User: How does this 69-residue minibinder sit on its target, an ACB domain-containing protein from a viral metagenome?

Starting design: MRRRRREEEAERVLRRLVRARGFTETQARRALRLFRRLVAERGLHSGSEDTLYHLMYEILEFIEMVMAD

Target: MSTDINVIFNQAANDASKLVGKVNDDALLQVYGLYKQATVGDNNTEKPSFFNFKASKKWEAWDSLKGMSKLLAQGQYIKVIKDLIAKNNL

The predicted pose of the binder on its target:
């Protein structure tokens, strides 16, 4: 049964491409942060220069999830992707 | 069916832009597959040049934000 969530997670990641041009940057940052937490785990990287605005926002989105288990992040990623697809009629 | 010249030009531009932003050839091929998929799914084969280039830039934003690796 644990392998089922990995399949569902990978399907959600594939479906995330449907969001191209359909959601704002805050939604994309949330998706990115959850993806990194689900696949890598806690952010242990150095924060980028504040002059690199996009990289800093991505880093912050991931860093804000520190402590969340990979399993919980997988579940949240799946939920967020499905909700965004449904909300935008995709 | 005849090939779509506008789509082919947009594909060439997209490949160059992905590479120019420092992404790998693998990421460039992913972006190209995504472009073709979305053109088909959204019915854009007969789309204007502006529509195709807009999609191209939306894909660049997506890969910068979401496809980190």
């Amino acid at each position: 049964m644990s392998t089922d969530i990995n399949v569902i997670f990978n399907q959600a990641a594939n479906d995330a491409s449907k969001l191209v041009g359909k959601v704002n940057d805050d939604a994309l940052l949330q998706v990115y942060g959850l993806y990194k937490q689900a696949t890598v785990g806690d952010n242990n990287t150095e924060k980028p220069s504040f002059f690199n605005f996009k990289a800093s926002k991505k880093w912050e989105a991931w860093d804000s999830l520190k402590g969340m288990s990979k399993l919980l992040a997988q579940g949240q990623y799946i939920k967020v992707i499905k909700d965004l697809i449904a909300k935008n009629n995709l | 069916m005849r090939r779509r010249r506008r789509e082919e030009e947009a594909e060439r531009v997209l490949r160059r832009l992905v590479r120019a932003r420092g992404f790998t050839e693998t990421q460039a091929r992913r972006a190209l597959r995504l472009f073709r998929r979305l053109v088909a799914e959204r019915g854009l084969h007969s789309g204007s040049e502006d529509t195709l280039y807009h999609l191209m830039y939306e894909i660049l934003e997506f890969i910068e934000m979401v496809m980190a690796d």

Advisor: It binds in the model through helices 2 and 3 and its tail. Binder F62 rests against target A16, S17, V20 and L28, with M65 nearby and polar contacts on either side. All structures and outcomes here are computed, not measured.

User: What does round 1, L38F/F62Y/M65V, do?

Advisor: Besides F62, it replaces L38, which touches target V20, and M65, which touches target L28, L29 and K54. The calculation strongly disfavors it. No reliable pose emerges, and no single swap can be blamed.

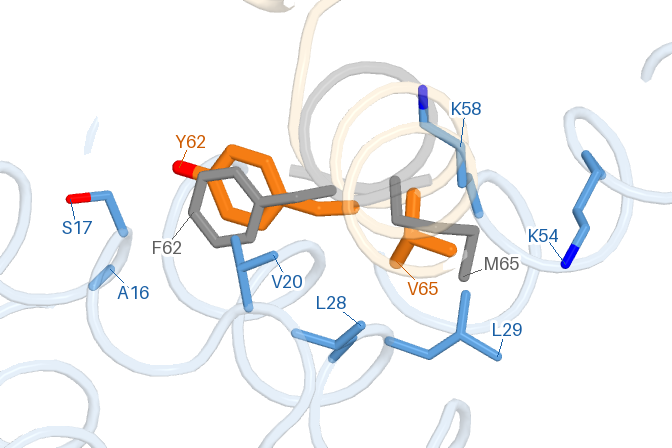
M65V and F62Y near target V20, L28 and L29, with old side chains gray, new ones orange and target residues blue. In every panel, a dashed line is a polar contact in that particular model; the discussion ignores those that don't recur across predictions.

User: And L38M/E61D/E64Q?

Advisor: L38 meets target V20, while E61 and E64 form salt bridges with target K54. Predicted binding is much weaker. M38 and D61 keep those contacts, but Q64 loses its bridge, as does binder D69 with target K36. The lost charge pairing may be responsible.

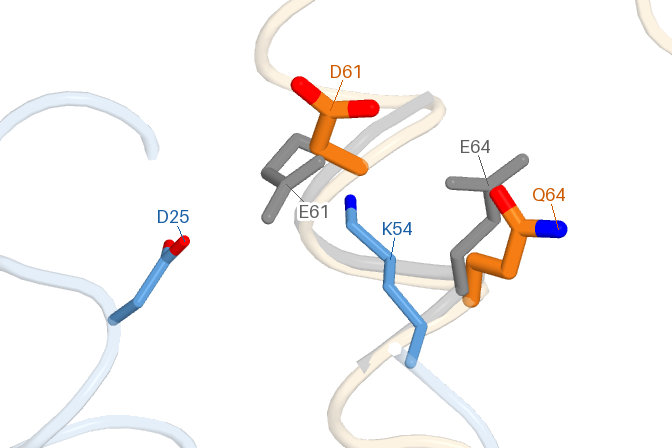
E64Q and E61D beside target D25 and K54.

User: What about D69H alone?

Advisor: D69 pairs with target K36, and this swap is heavily disfavored by the calculation. H69 finds no lasting partner, and binder V66 leaves target L28, suggesting that this end of the binder loosens.

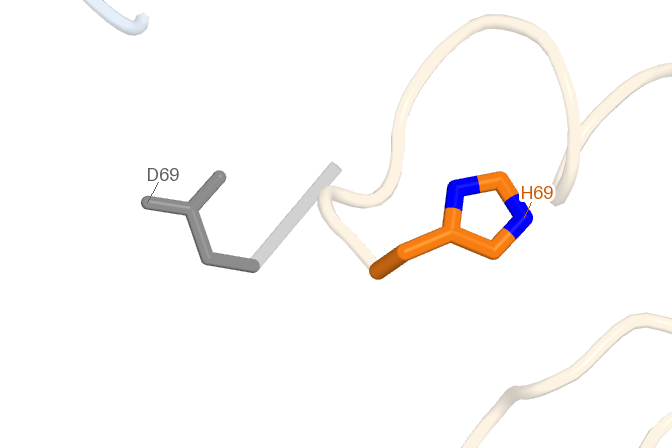
D69H, with the old binder laid onto the new pose and no target residue close enough to draw.

User: How does E58V/F62M/M65L fare?

Advisor: Binder E58 lies against target G21, while F62 and M65 share target L28. The variant is predicted to bind far more weakly. It has no dependable pose, perhaps because the central packing changes shape.

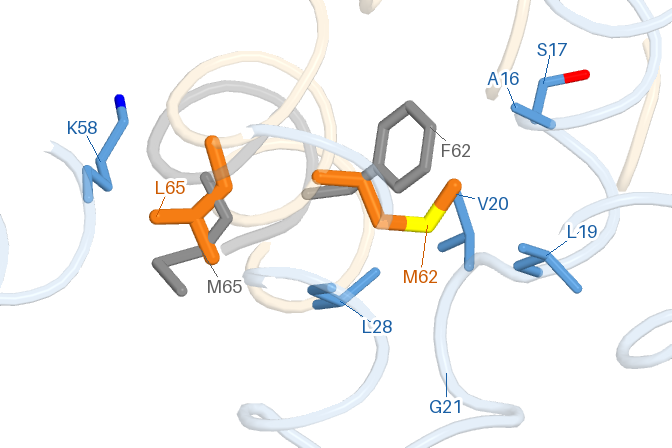
M65L and F62M overlaid on the earlier pose, near target A16, V20 and L28.

User: And M65I?

Advisor: M65 contacts target L28, L29 and K54. The swap is predicted to bind more tightly and becomes the running best. I65 keeps those partners and adds target D25, while binder A68 gains a backbone hydrogen bond to target K58. The stiffer, branched side chain may seat the helix end better.

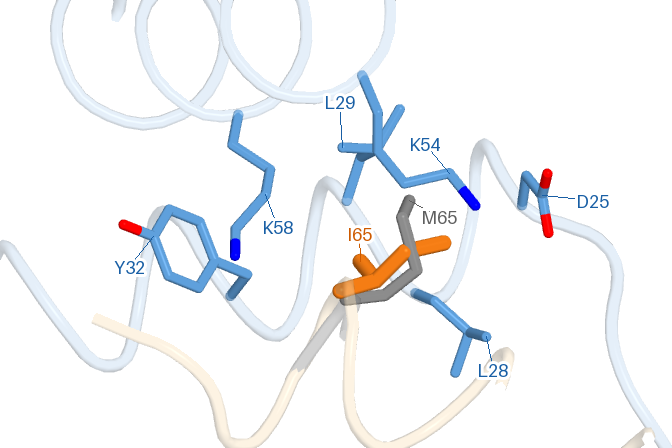
M65I among target D25, L28, L29 and K54.

User: With I65 carried forward, what does R42W/F62E/E64W do?

Advisor: R42 hydrogen-bonds to the target backbone at K18 and V20, F62 covers the patch around target V20, and E64 engages target K54 and K58. The calculation strongly disfavors the trio, which cannot be placed reliably. Burying a charge at 62 is one plausible cost.

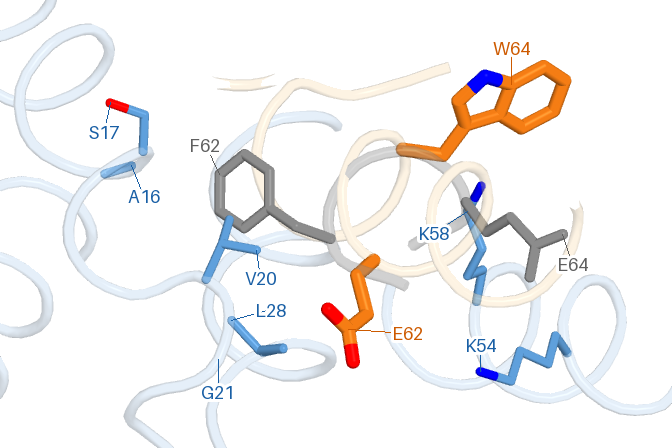
F62E and E64W near target V20, L28, K54 and K58.

User: What about R37N/R42E/A68V?

Advisor: R37 hydrogen-bonds to target S17, R42 to the target backbone, and A68 to target K58. Much weaker binding is predicted. With no trustworthy pose, disruption of those bonds is only a possible explanation.

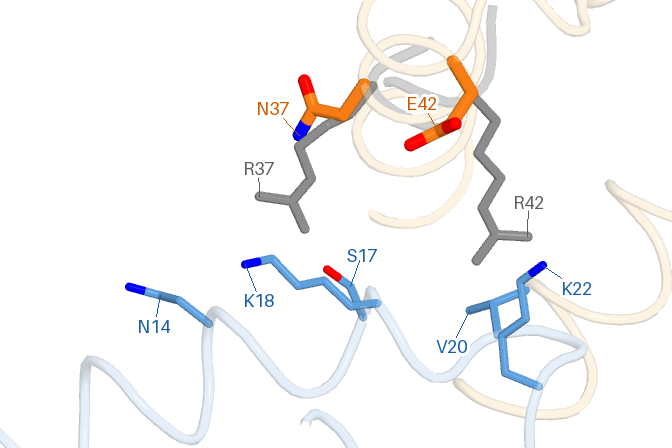
R42E and R37N overlaid on the earlier pose, near target S17, K18 and K22.

User: And F62L by itself?

Advisor: F62 spans target A16, S17, V20 and L28. Leucine is sharply disfavored by the calculation, and no clear pose results. Being hydrophobic seems insufficient here; the patch probably needs a broad aromatic ring.

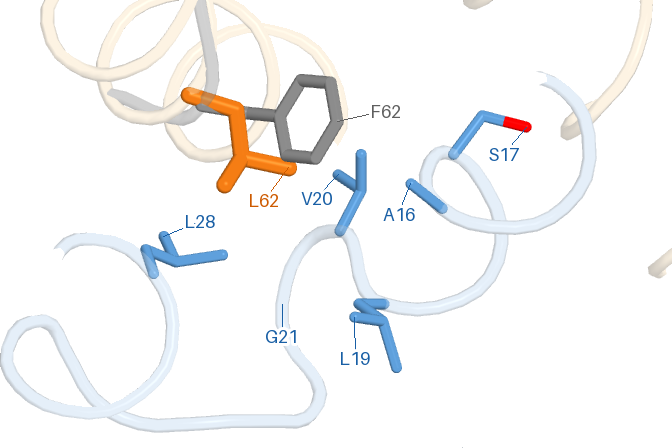
F62L overlaid on the earlier pose, near target A16, S17, V20 and L28.

User: What happens with I65F?

Advisor: I65 nestles against target D25, L28, L29 and K54. Predicted binding weakens greatly. F65 trades target D25 for K58, and binder A68 loses its hydrogen bond to that lysine. The ring may be too bulky to sit as isoleucine does.

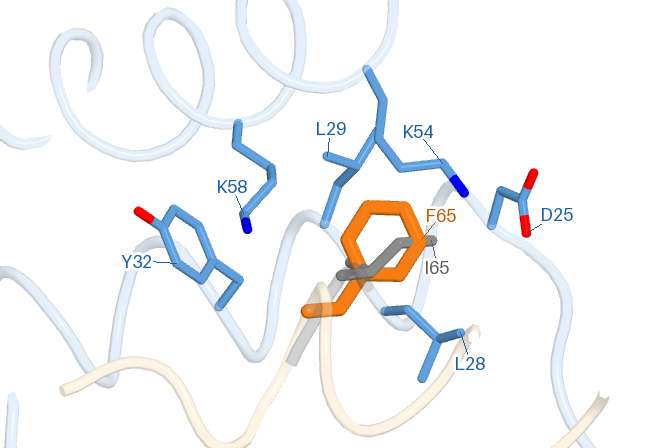
I65F among target D25, L28, L29 and K58.

User: And L55M?

Advisor: L55 only grazes target V20. The swap is predicted to bind more weakly. M55 makes no persistent contact, and the bond from binder A68 to target K58 disappears, a distant effect that the local contacts don't explain.

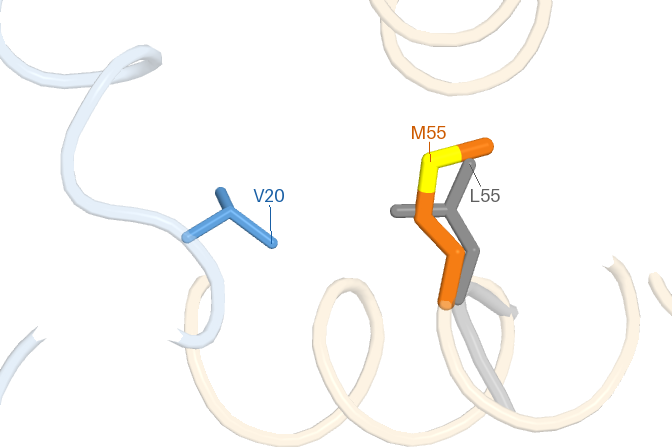
L55M beside target V20.

User: How about E58N/I59L/F62Y?

Advisor: E58 touches target G21, I59 brushes target V20, and F62 covers its usual patch. Predicted binding is about the same, so these swaps are not kept. N58 still touches G21, L59 rests more fully on V20, and Y62 keeps the ring's contacts while hydrogen-bonding to the backbone of target S17. Tyrosine seems tolerable in this company, so it need not explain round 1.

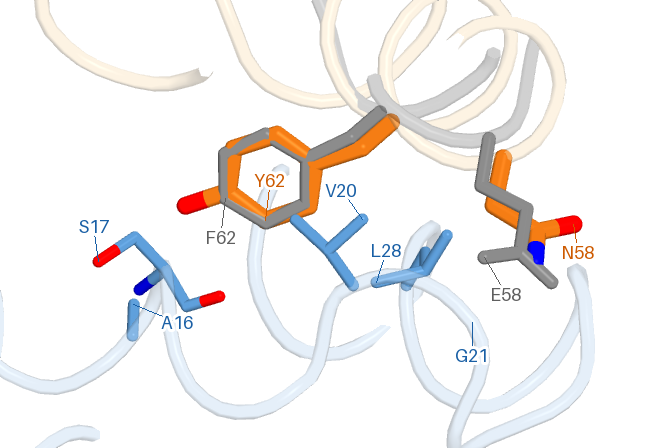
F62Y and E58N near target S17, V20 and G21.

User: What does R42E do alone?

Advisor: R42 bonds to the backbone of target K18 and V20, despite sitting near the positive target K22. The calculation strongly disfavors the reversal and yields no convincing pose. Glutamate cannot donate hydrogen bonds to backbone carbonyls, which likely outweighs any attraction to K22.

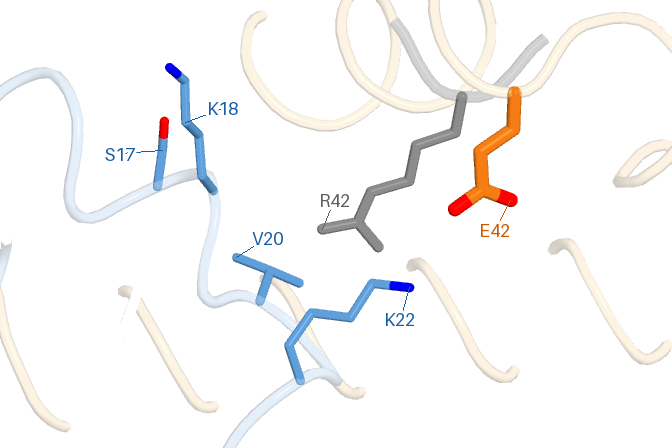
R42E overlaid on the earlier pose, near target K18, V20 and K22.

User: And D69P?

Advisor: In the running best, D69 only skims target Y32, K36 and K58. The calculation is essentially indifferent, and D69 stays. P69 makes a backbone hydrogen bond with target Y32, while binder F62 loses contact with target S17; the two changes may offset each other.

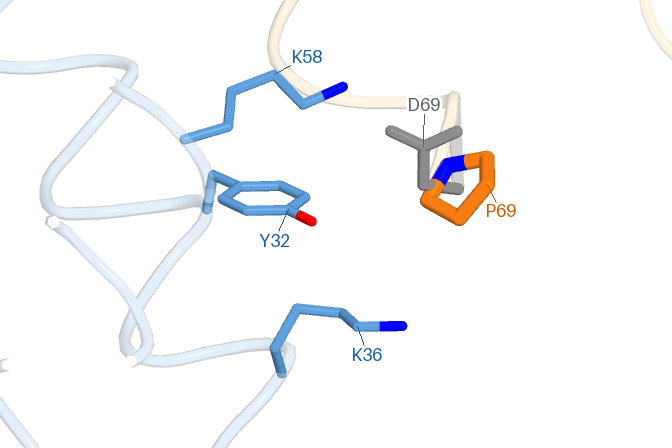
D69P near target Y32, K36 and K58.

User: What about L34N?

Advisor: L34 leans on target S17. Far weaker binding is predicted, with no settled pose. Asparagine is polar and a poor helix former, so it may disturb both that contact and helix 2 itself.

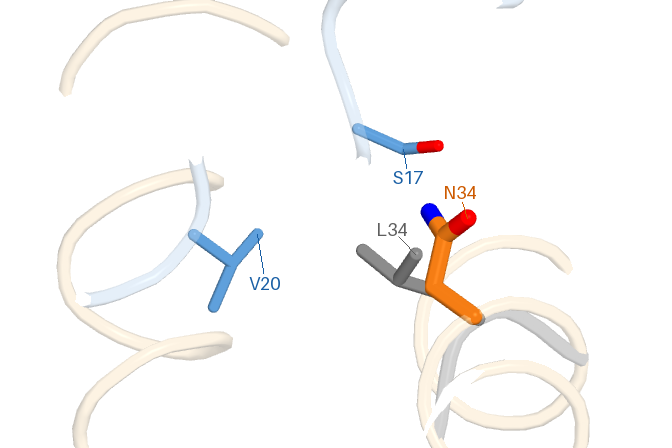
L34N overlaid on the earlier pose, near target S17 and V20.

User: How does R37K/I59L/A68L fare?

Advisor: R37 hydrogen-bonds to target S17, I59 brushes target V20, and A68 has its backbone bond to target K58. The calculation favors this set, making it the running best. K37 keeps S17 and also bonds to the side chain and backbone of target N14, L59 settles onto V20, and L68 retains the backbone bond. The added bonding and packing may both help, but no swap is isolated.

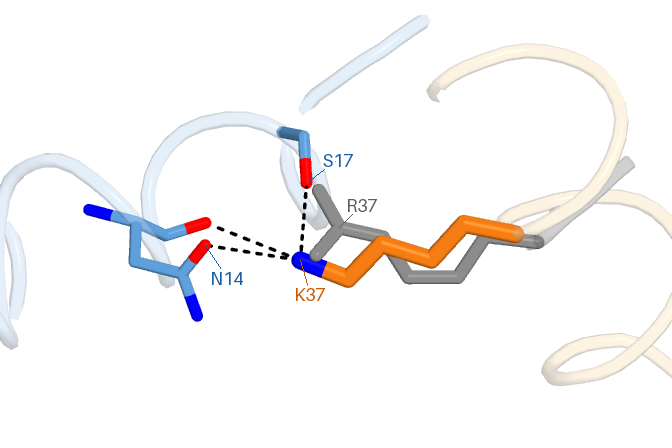
R37K beside target N14 and S17.

User: From there, what does E41Q/E61D/D69F do?

Advisor: E41 and E61 form salt bridges with target K18 and K54 respectively, and D69 now has a backbone bond with target Y32. The variant is predicted to bind much more weakly. Q41 and F69 lack stable contacts, and D61 hardly reaches K54. Binder K37 and L68 also lose their bonds to target S17 and K58. These polar losses probably add up.

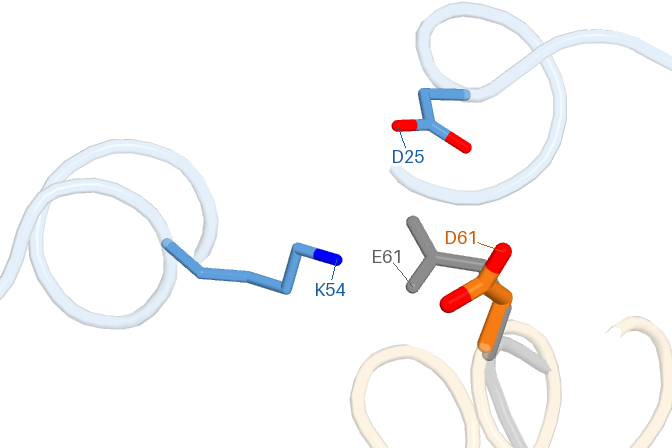
E61D beside target D25 and K54.

User: And R42Y/V66L/L68D?

Advisor: R42 holds the target backbone, V66 touches target L28, and L68 bonds to target K58. This combination is strongly disfavored by the calculation and gives no reliable pose. Losing arginine is a reasonable suspect given R42E, though the other swaps may contribute.

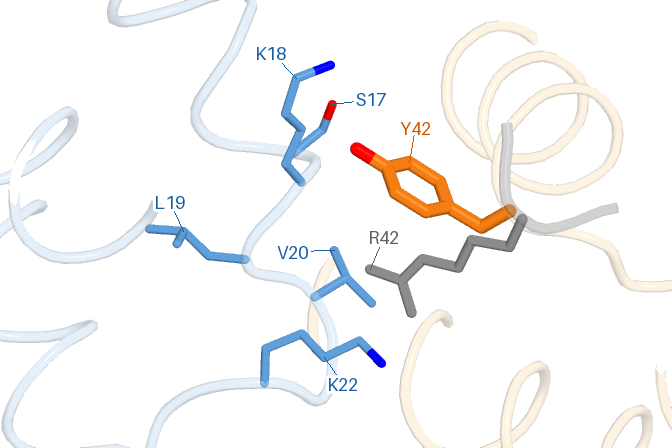
R42Y overlaid on the earlier pose, near target K18, V20 and K22.

User: Which design comes out best, and what does this target want?

Advisor: The best is R37K/I59L/M65I/A68L, which has a confidently modelled interface and is predicted to bind far more tightly than the start.

Final design: MRRRRREEEAERVLRRLVRARGFTETQARRALRLFRKLVAERGLHSGSEDTLYHLMYELLEFIEIVMLD

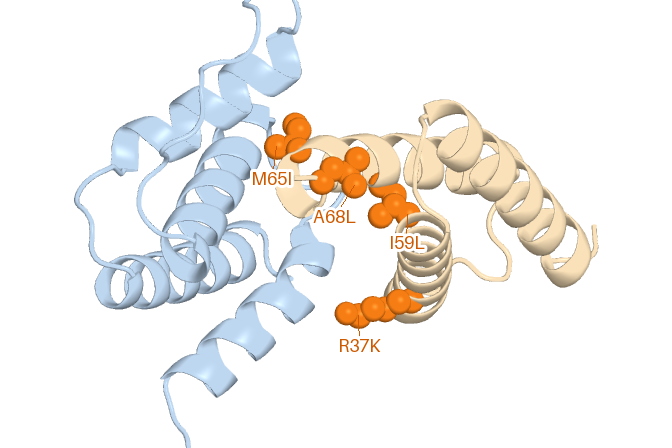
The final complex, with the target pale blue, the binder pale orange and side chains that differ from the start as orange spheres.

The predictions favor a hydrophobic center with a particular shape: an aromatic ring at binder 62 over target A16, S17, V20 and L28, and isoleucine at 65 against target D25, L28, L29 and K54. Binder L38 and L59 flank target V20, and V66 meets target L28.

Around that center, they favor arginine at 42 for hydrogen bonds to the target backbone. The preferred design also offers lysine at 37 to target N14 and S17, glutamate at 41 to target K18, and glutamates at 61 and 64 to target K54, although these positions are only changed in combinations. Its tail holds target K58 and Y32 through backbone bonds.

The single swaps argue against leucine at 62, phenylalanine at 65, glutamate at 42, asparagine at 34, methionine at 55 and histidine at 69. Combinations that shorten and neutralize the salt-bridging glutamates are also disfavored.